This nanobody covers a patch where helix meets strand on a YCII-related domain-containing protein from an uncultured Thermomicrobiales bacterium. All structures and binding outcomes here come from computation, and none has been measured.

Target sequence: MVLLMEARPSSRIGQDKEGVIGMALFAVVLEFSNDTERRGEVRPAHRQYLATLLEEGKLQQSGPFTDDTGALLIYDAADIAEVQEILSNDPYTPAGIIVGATIKEWNVVISRLEDKDKRP

Starting nanobody: EVQLVESGGGLVQPGGSLRLSCTASGMFSNILGLGWYRQAPGNQRELAATILSTGLPIYADSVKGRFTISRDKNTVYLQMNSLKPEDTAVYYCHLLLGRGPGYSEQYWGQGTQVTVSS

Modelled complex:
Amino acid sequence: MVLLMEARPSSRIGQDKEGVIGMALFAVVLEFSNDTERRGEVRPAHRQYLATLLEEGKLQQSGPFTDDTGALLIYDAADIAEVQEILSNDPYTPAGIIVGATIKEWNVVISRLEDKDKRP
Amino acid sequence: EVQLVESGGGLVQPGGSLRLSCTASGMFSNILGLGWYRQAPGNQRELAATILSTGLPIYADSVKGRFTISRDKNTVYLQMNSLKPEDTAVYYCHLLLGRGPGYSEQYWGQGTQVTVSS
Repeated sequence: MVLLMEARPSSRIGQDKEGVIGMALFAVVLEFSNDTERRGEVRPAHRQYLATLLEEGKLQQSGPFTDDTGALLIYDAADIAEVQEILSNDPYTPAGIIVGATIKEWNVVISRLEDKDKRP
Repeated sequence: EVQLVESGGGLVQPGGSLRLSCTASGMFSNILGLGWYRQAPGNQRELAATILSTGLPIYADSVKGRFTISRDKNTVYLQMNSLKPEDTAVYYCHLLLGRGPGYSEQYWGQGTQVTVSS
């Protein structure tokens, strides 16, 4: 069946009229390929990209797992589409270093890592 | 003009399979992702599976191991196996285009109903 669909351009990622966008935290678990030499070659570019995200407030924490199989990243993003954009632009992605990704939005209820400014 | 044409939805018993397809057409460039979101009644639309321009698949936890996404040029397929009543939803094709640093455009299909019921 061919249904001519009236595809709509979605809104751009950004502000609505009131200047309020619901930002959320996304836990992303990455799986790395076994090509550790290639990963080492791309790692400087990857870390520079993450530093830019950190400066822009889009990354909260990042680190590889101790068994070297992947990494956990906590992104601060408007929605999961922005997380997809962030992953698409990570140098590890076109280099084939990331072979799997799982994305879960999460709500931080208990944390020791919270900014000291949130203390009463 | 971007158009997304979906097909493959339907009614199936638990444990069954369905295969969705979506073809993106029109003048566009810089595809970041093409895939599927789903929305059950009373819930927000959520990612089911998408495949990035590099071929990297991304799955929601709830479907990992049961759904397989694949892409051939501008057509994306979602093979859904071992379907559960919880998979009942409208499945929307989703195209993400990059438009610059921090800017992207999203396009949505009209949706295809998947119903998993005894």

Residues are numbered sequentially along each chain, not by an antibody scheme. At the start, binder Leu32, Thr50, Leu52 and Leu96 rest on the helical face between target Ala81 and Ser88, while CDR2 reaches the strand from target Val99 to Lys104. Substitutions are always in the binder, and each design is compared with the working design, the best so far.

What does Q106E do in CDR3, where Gln106 lies against target Ser10 and Ala81?

Result: Predicted affinity is higher, and this becomes the working design. The binder shifts, and Glu106 makes a backbone hydrogen bond with target Glu6 despite their like charges. Binder Pro57 and Tyr59 gain backbone bonds to target Ala101 and Ile103. This strand pairing may explain the gain better than the new charge does.

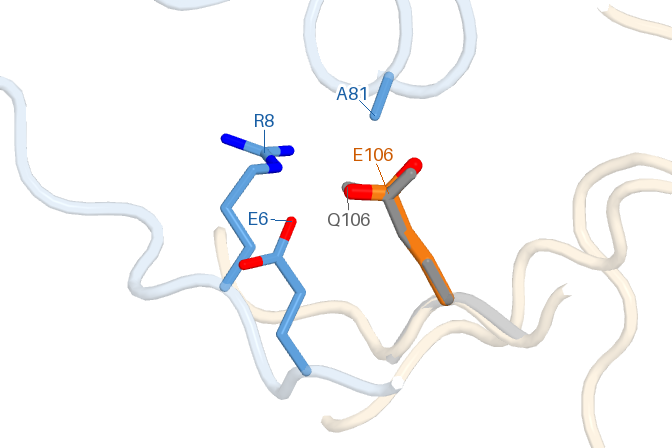
Q106E near target Glu6, Arg8 and Ala81, with the old side chain gray, the new one orange and target residues blue. Here and below, any dashes link polar atoms that lie close in one sampled model; some don't hold up in repeat predictions, and the text doesn't count them.

Neither Ile31 in CDR1 nor Gly98 in CDR3 keeps steady contact with the target. What follows from I31K + G98L?

Result: The pair is predicted to stabilize the complex and is carried forward. Leu98 packs against target Glu85, while Lys31 has no steady partner. Covering more of the helix plausibly helps, though neither substitution is tested alone.

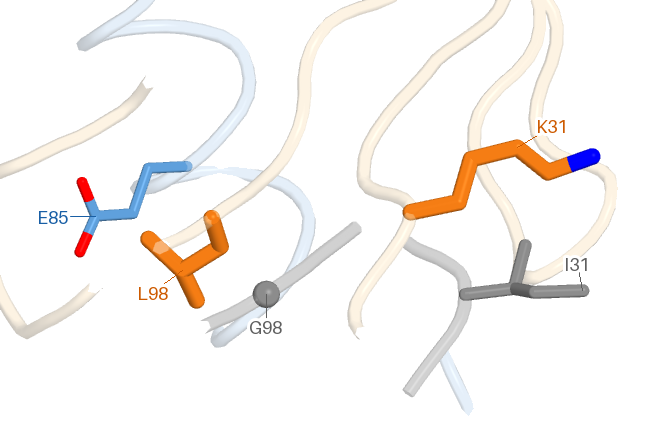
G98L and I31K, shown with target Glu85.

Binder Leu52 packs on target Gln84, Leu87 and Ser88, Leu96 on target Ala81 and Gln84, and Pro101 grazes target Glu85. How does L52Q + L96A + P101N fare?

Result: Predicted affinity is far lower, and no reliable binding arrangement emerges. Making one leucine polar and shortening the other probably removes nonpolar cover from the helix.

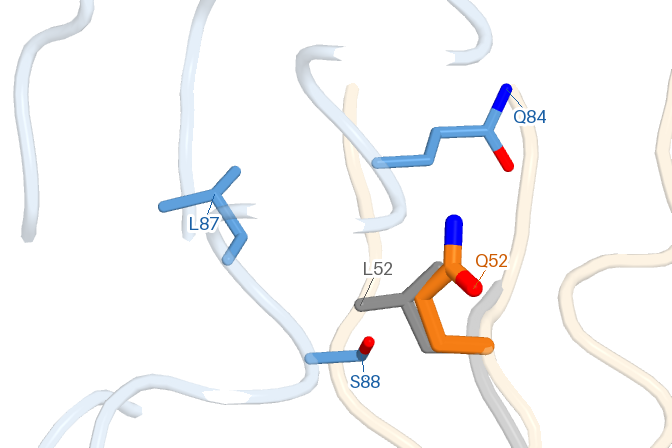
L52Q beside target Gln84, Leu87 and Ser88.

In CDR2, Leu56 nestles among target Thr93, Ile98, Val99 and Gly100, and Tyr59 pairs with the target strand. What about L56G + Y59D?

Result: The complex is predicted to be strongly destabilized, and the binder cannot be placed with confidence. Glycine has no side chain to fill the leucine's niche, and aspartate is a poor strand former, so either could be responsible.

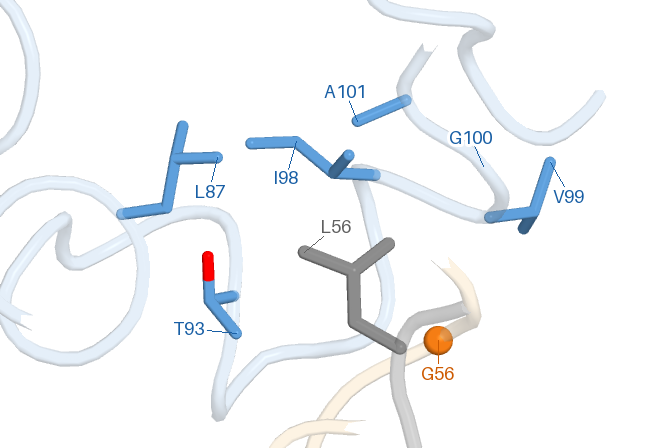
L56G among target Leu87, Thr93 and Ile98 to Ala101.

Gly100 and Pro101 in CDR3 only brush target Glu85. What is the effect of G100S + P101R?

Result: Predicted affinity falls. Neither new residue holds a steady contact, so the arginine gains no salt bridge to target Glu85. The contacts do little to explain the loss.

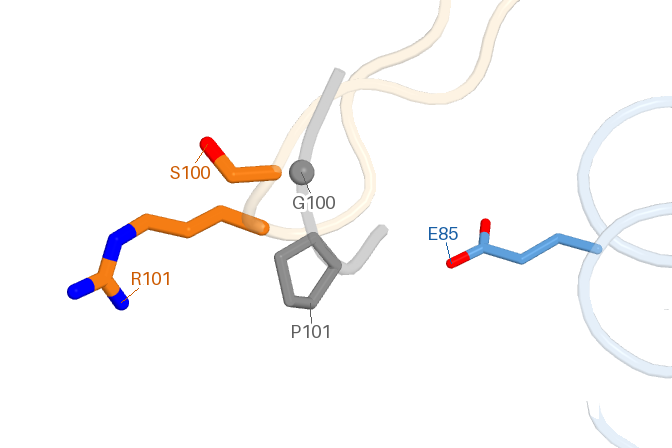
P101R and G100S, shown with target Glu85.

How does G33A + L56I compare, given that binder Gly33 skims target Gln84 and Leu56 occupies the niche beside the strand?

Result: It is predicted to destabilize the complex. Ala33 still skims target Gln84, while Ile56 keeps target Thr93, Ile98 and Gly100 but loses Val99. Isoleucine branches nearer the backbone and may fit this niche less well.

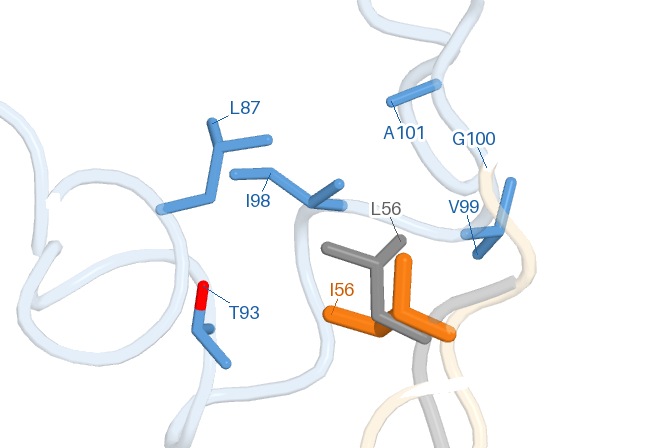
L56I with target Leu87, Thr93 and Ile98 to Ala101.

Binder Pro57 lies on target Val99 and Gly100 and bonds to the backbone of Ala101. Binder Leu96 sits on the helix, and the backbone of Gly102 bonds to target Glu85. What does P57A + L96M + G102L do?

Result: Predicted affinity drops sharply, with no dependable model of the complex. Losing proline's rigidity, reshaping the helix contact or crowding the CDR3 loop could each contribute.

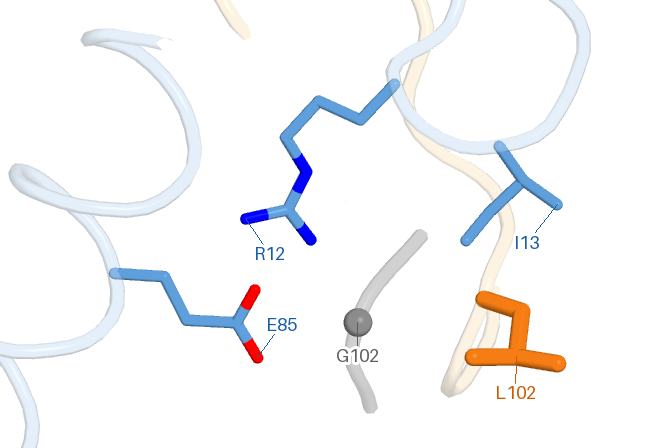
G102L near target Arg12, Ile13 and Glu85.

Binder Leu32 packs against target Gln84 and Glu85, Gly102 bonds to that glutamate, and Ser104 grazes target Ala81. What happens with L32A + G102V + S104G?

Result: A large destabilization is predicted. The binder moves, leaving Ala32, Val102 and Gly104 in only glancing contact with target Ser88, Arg12 and Glu85, respectively. Weaker packing on the helix is a possible cause.

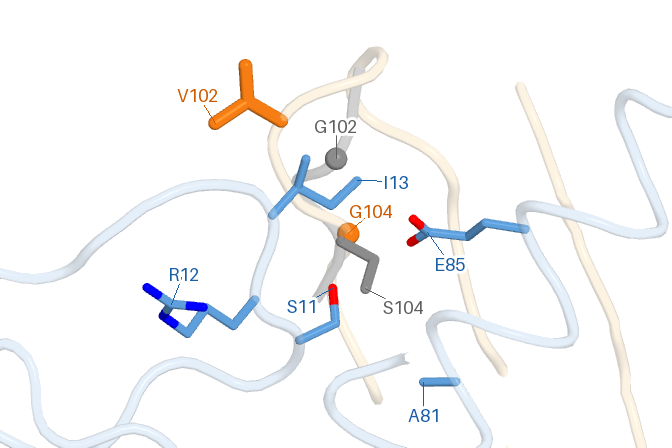
S104G and G102V with target Ser11, Arg12, Ile13, Ala81 and Glu85.

Binder Gly33 hardly meets target Gln84, and Glu105 in CDR3 has no steady partner. Where does G33S + E105S lead?

Result: Predicted affinity is much lower. The local contacts stay the same, but the binder shifts and its Asp61 loses a backbone bond to target Ile103. The effect may be indirect, acting through loop shape.

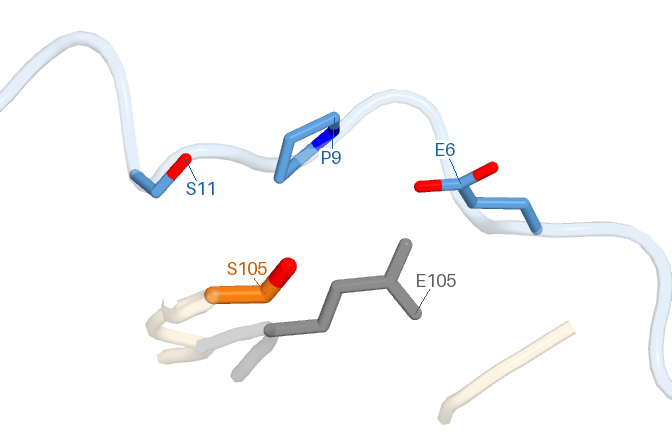
E105S near target Glu6, Pro9 and Ser11.

In CDR3, Arg99 makes no lasting contact and Gly100 brushes target Glu85. What does R99Y + G100S bring?

Result: Predicted affinity rises, and both substitutions join the working design. The contacts are essentially unchanged and offer no explanation. G100S also appeared in a weaker design, so its effect cannot be judged apart from its companions.

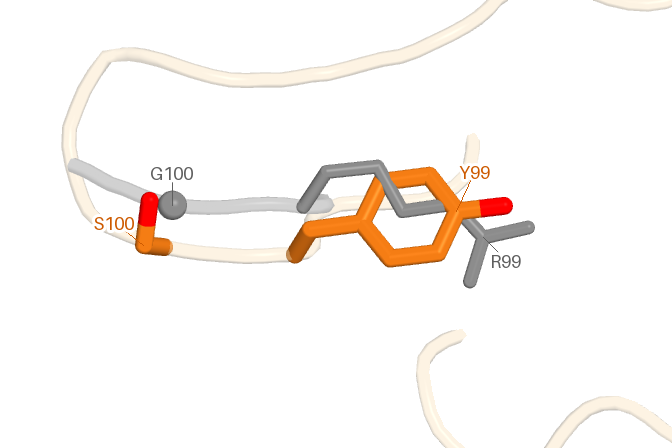
G100S and R99Y, with no target residue close enough to be drawn.

Binder Pro57 rests on the strand, Glu106 now has a backbone bond to target Ser10, and Tyr107 packs on target Ala7 and Pro9. How does P57Y + E106Q + Y107F perform?

Result: The set is predicted to destabilize the complex. Tyr57 keeps the backbone bond to target Ala101 but loses the packing on Val99 and Gly100. Gln106 only grazes target Asp79 and Ala81, and Phe107 has no steady contact. Several small losses probably add up.

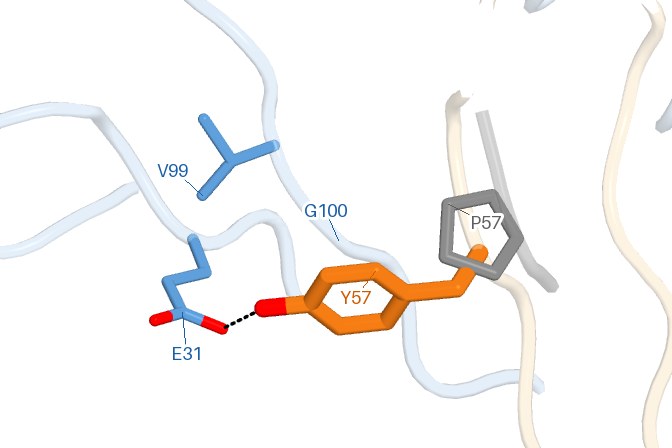
P57Y beside target Glu31, Val99 and Gly100.

Binder Asn30 has no steady partner, Gly33 skims target Gln84, and Tyr59 bonds through its backbone to target Ala101 and Ile103. What comes of N30D + G33A + Y59R?

Result: The complex is predicted to be more stable, and all three are kept. Arg59 preserves the strand pairing, adds a salt bridge to target Glu31, and packs on and hydrogen-bonds to target Thr102. It is the likeliest contributor, since Asp30 and Ala33 gain no contacts. Elsewhere, binder Lys31 and Tyr37 bond to target Asn89 and Gln84, respectively, while Leu32 loses its packing.

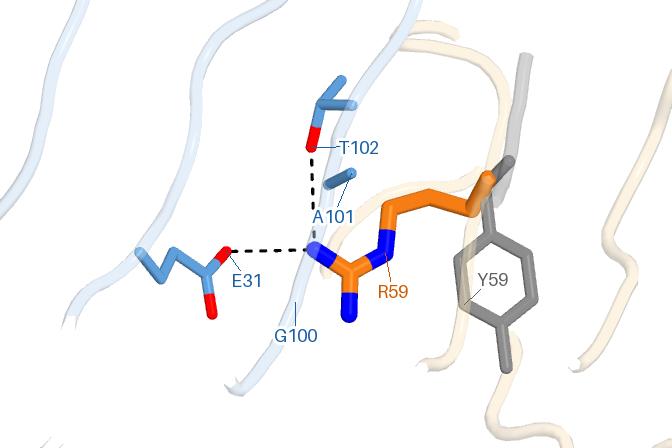
Y59R with target Glu31, Gly100, Ala101 and Thr102.

Binder Leu52 now rests on target Ser88, Leu96 on target Ala81 and Gln84, and Pro101 grazes target Glu85. What is expected of L52I + L96I + P101M?

Result: Predicted affinity is far lower. Ile52 gains target Gln84, but Ile96 loses it and Met101 has no steady contact. The hydrogen bonds from binder Lys31 and Tyr37 also disappear. Isoleucine is as nonpolar as leucine, so shape may matter on this helix.

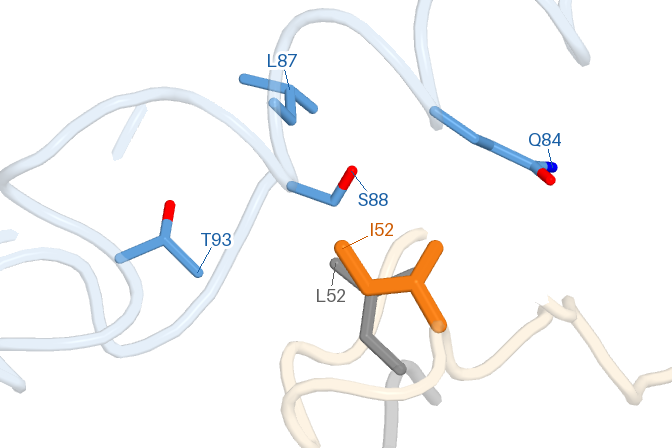
L52I against target Gln84, Leu87, Ser88 and Thr93.

The backbone of binder Gly102 bonds to target Glu85, and Tyr107 packs on target Ala7. What does G102K + Y107A change?

Result: Predicted affinity is about the same, so the working design stays. Lys102 loses the bond, while the binder shifts and its Ala107 and Val2 meet target Met5. New contacts with the target's N-terminus may offset the loss.

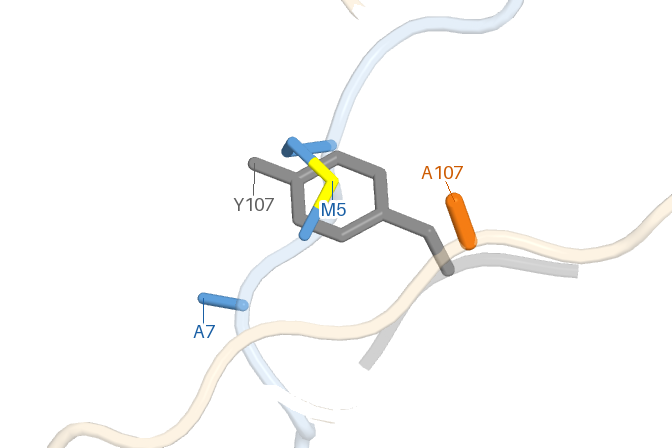
Y107A near target Met5 and Ala7.

Thr54 in CDR2 packs on target Thr93, and Pro101 in CDR3 brushes target Glu85. How does T54S + P101T turn out?

Result: Predicted stability is essentially unchanged, and the pair is not adopted. Ser54 only grazes target Thr93, Thr101 has no steady partner, and binder Gly102 loses its bond to target Glu85. These contacts appear dispensable.

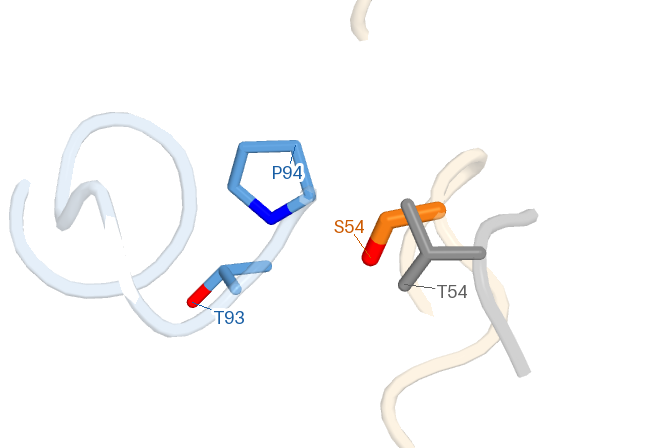
T54S beside target Thr93 and Pro94.

Thr50 in CDR2 lies against target Gln84, and Tyr103 in CDR3 against target Pro9. What follows from T50D + Y103A?

Result: Predicted affinity is lower. Asp50 hydrogen-bonds to target Gln84, but binder Tyr37 stops doing so, and Ala103 no longer holds target Pro9. Trading one bond for another may not repay the lost packing and the cost of partly burying a charge.

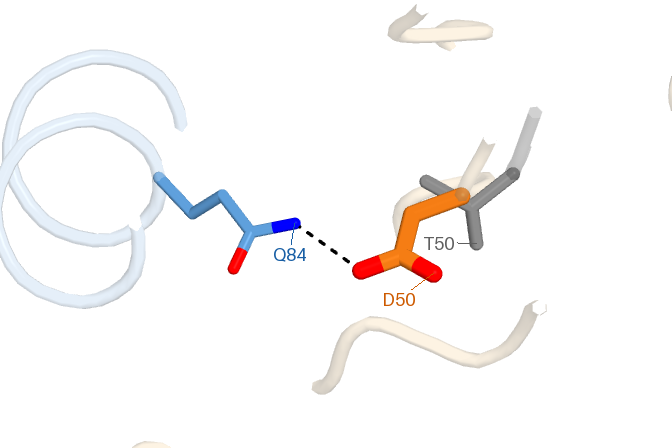
T50D next to target Gln84.

Binder Ile58 packs on target Leu87, Ala101 and Ile103, while Arg59 engages target Glu31 and Thr102. What does I58V + R59S do?

Result: It is predicted to destabilize the complex. The binder shifts, Val58 falls short of target Leu87, and Ser59 keeps only the backbone bonds. This suggests that side chains here add something beyond strand pairing, though the two effects cannot be separated.

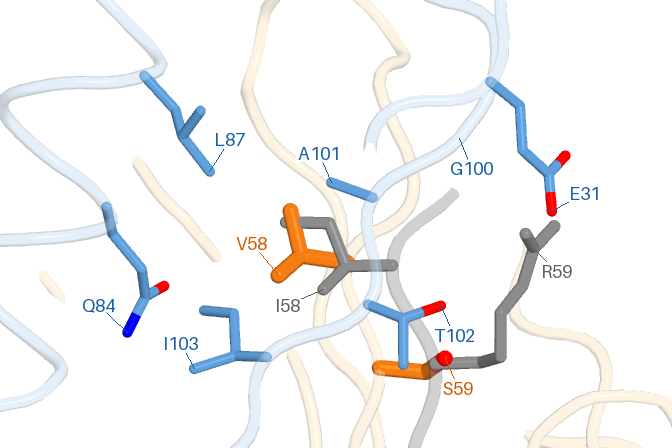
R59S and I58V with target Glu31, Gln84, Leu87 and Gly100 to Ile103.

With binder Pro101 grazing target Glu85 and Tyr107 resting on target Ala7, how does P101K + Y107L compare?

Result: Predicted affinity holds roughly level, and the working design is retained. Lys101 still only grazes target Glu85. The binder shifts and Leu107 packs on target Leu3, Leu4 and Met5, but binder Lys31 and Ile58 lose some packing, perhaps cancelling the gain.

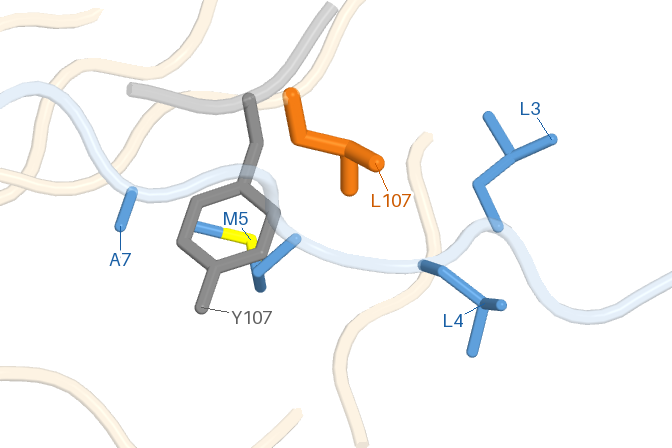
Y107L with target Leu3, Leu4, Met5 and Ala7.

The best design overall carries N30D + I31K + G33A + Y59R + G98L + R99Y + G100S + Q106E. Its predicted affinity is far higher than that of the starting nanobody, and its interface is modelled with confidence.

Final nanobody: EVQLVESGGGLVQPGGSLRLSCTASGMFSDKLALGWYRQAPGNQRELAATILSTGLPIRADSVKGRFTISRDKNTVYLQMNSLKPEDTAVYYCHLLLLYSPGYSEEYWGQGTQVTVSS

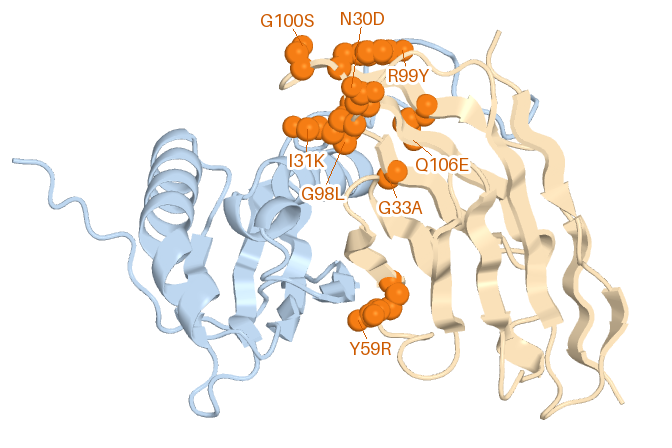
The whole final complex, with the target pale blue, the binder pale orange and side chains that differ from the start as orange spheres.

The predictions favor a binder that pairs CDR2 with the target strand at Ala101 and Ile103. Around that pairing they favor leucine at binder position 56, proline at 57 and isoleucine at 58 for nonpolar packing, and arginine at 59 to reach target Glu31. Framework Asp61 and Lys64 supply complementary charges for target Lys104 and Glu31.

On the helix, the predictions favor leucines at binder positions 52, 96 and 98, an uncharged Thr50, and hydrogen bonds from Tyr37 and Lys31. Glu106 is also favored, possibly for how it seats the binder. Positions 54, 101, 102 and 107 tolerate some substitutions, and extra contacts with the target's N-terminus bring no net predicted gain.

The changes to avoid are those that shrink or reshape the leucines at 52, 56 and 96, replace Pro57, or shorten positions 58 and 59. Most of this evidence comes from combined substitutions, so it supports the overall pattern more firmly than any single choice.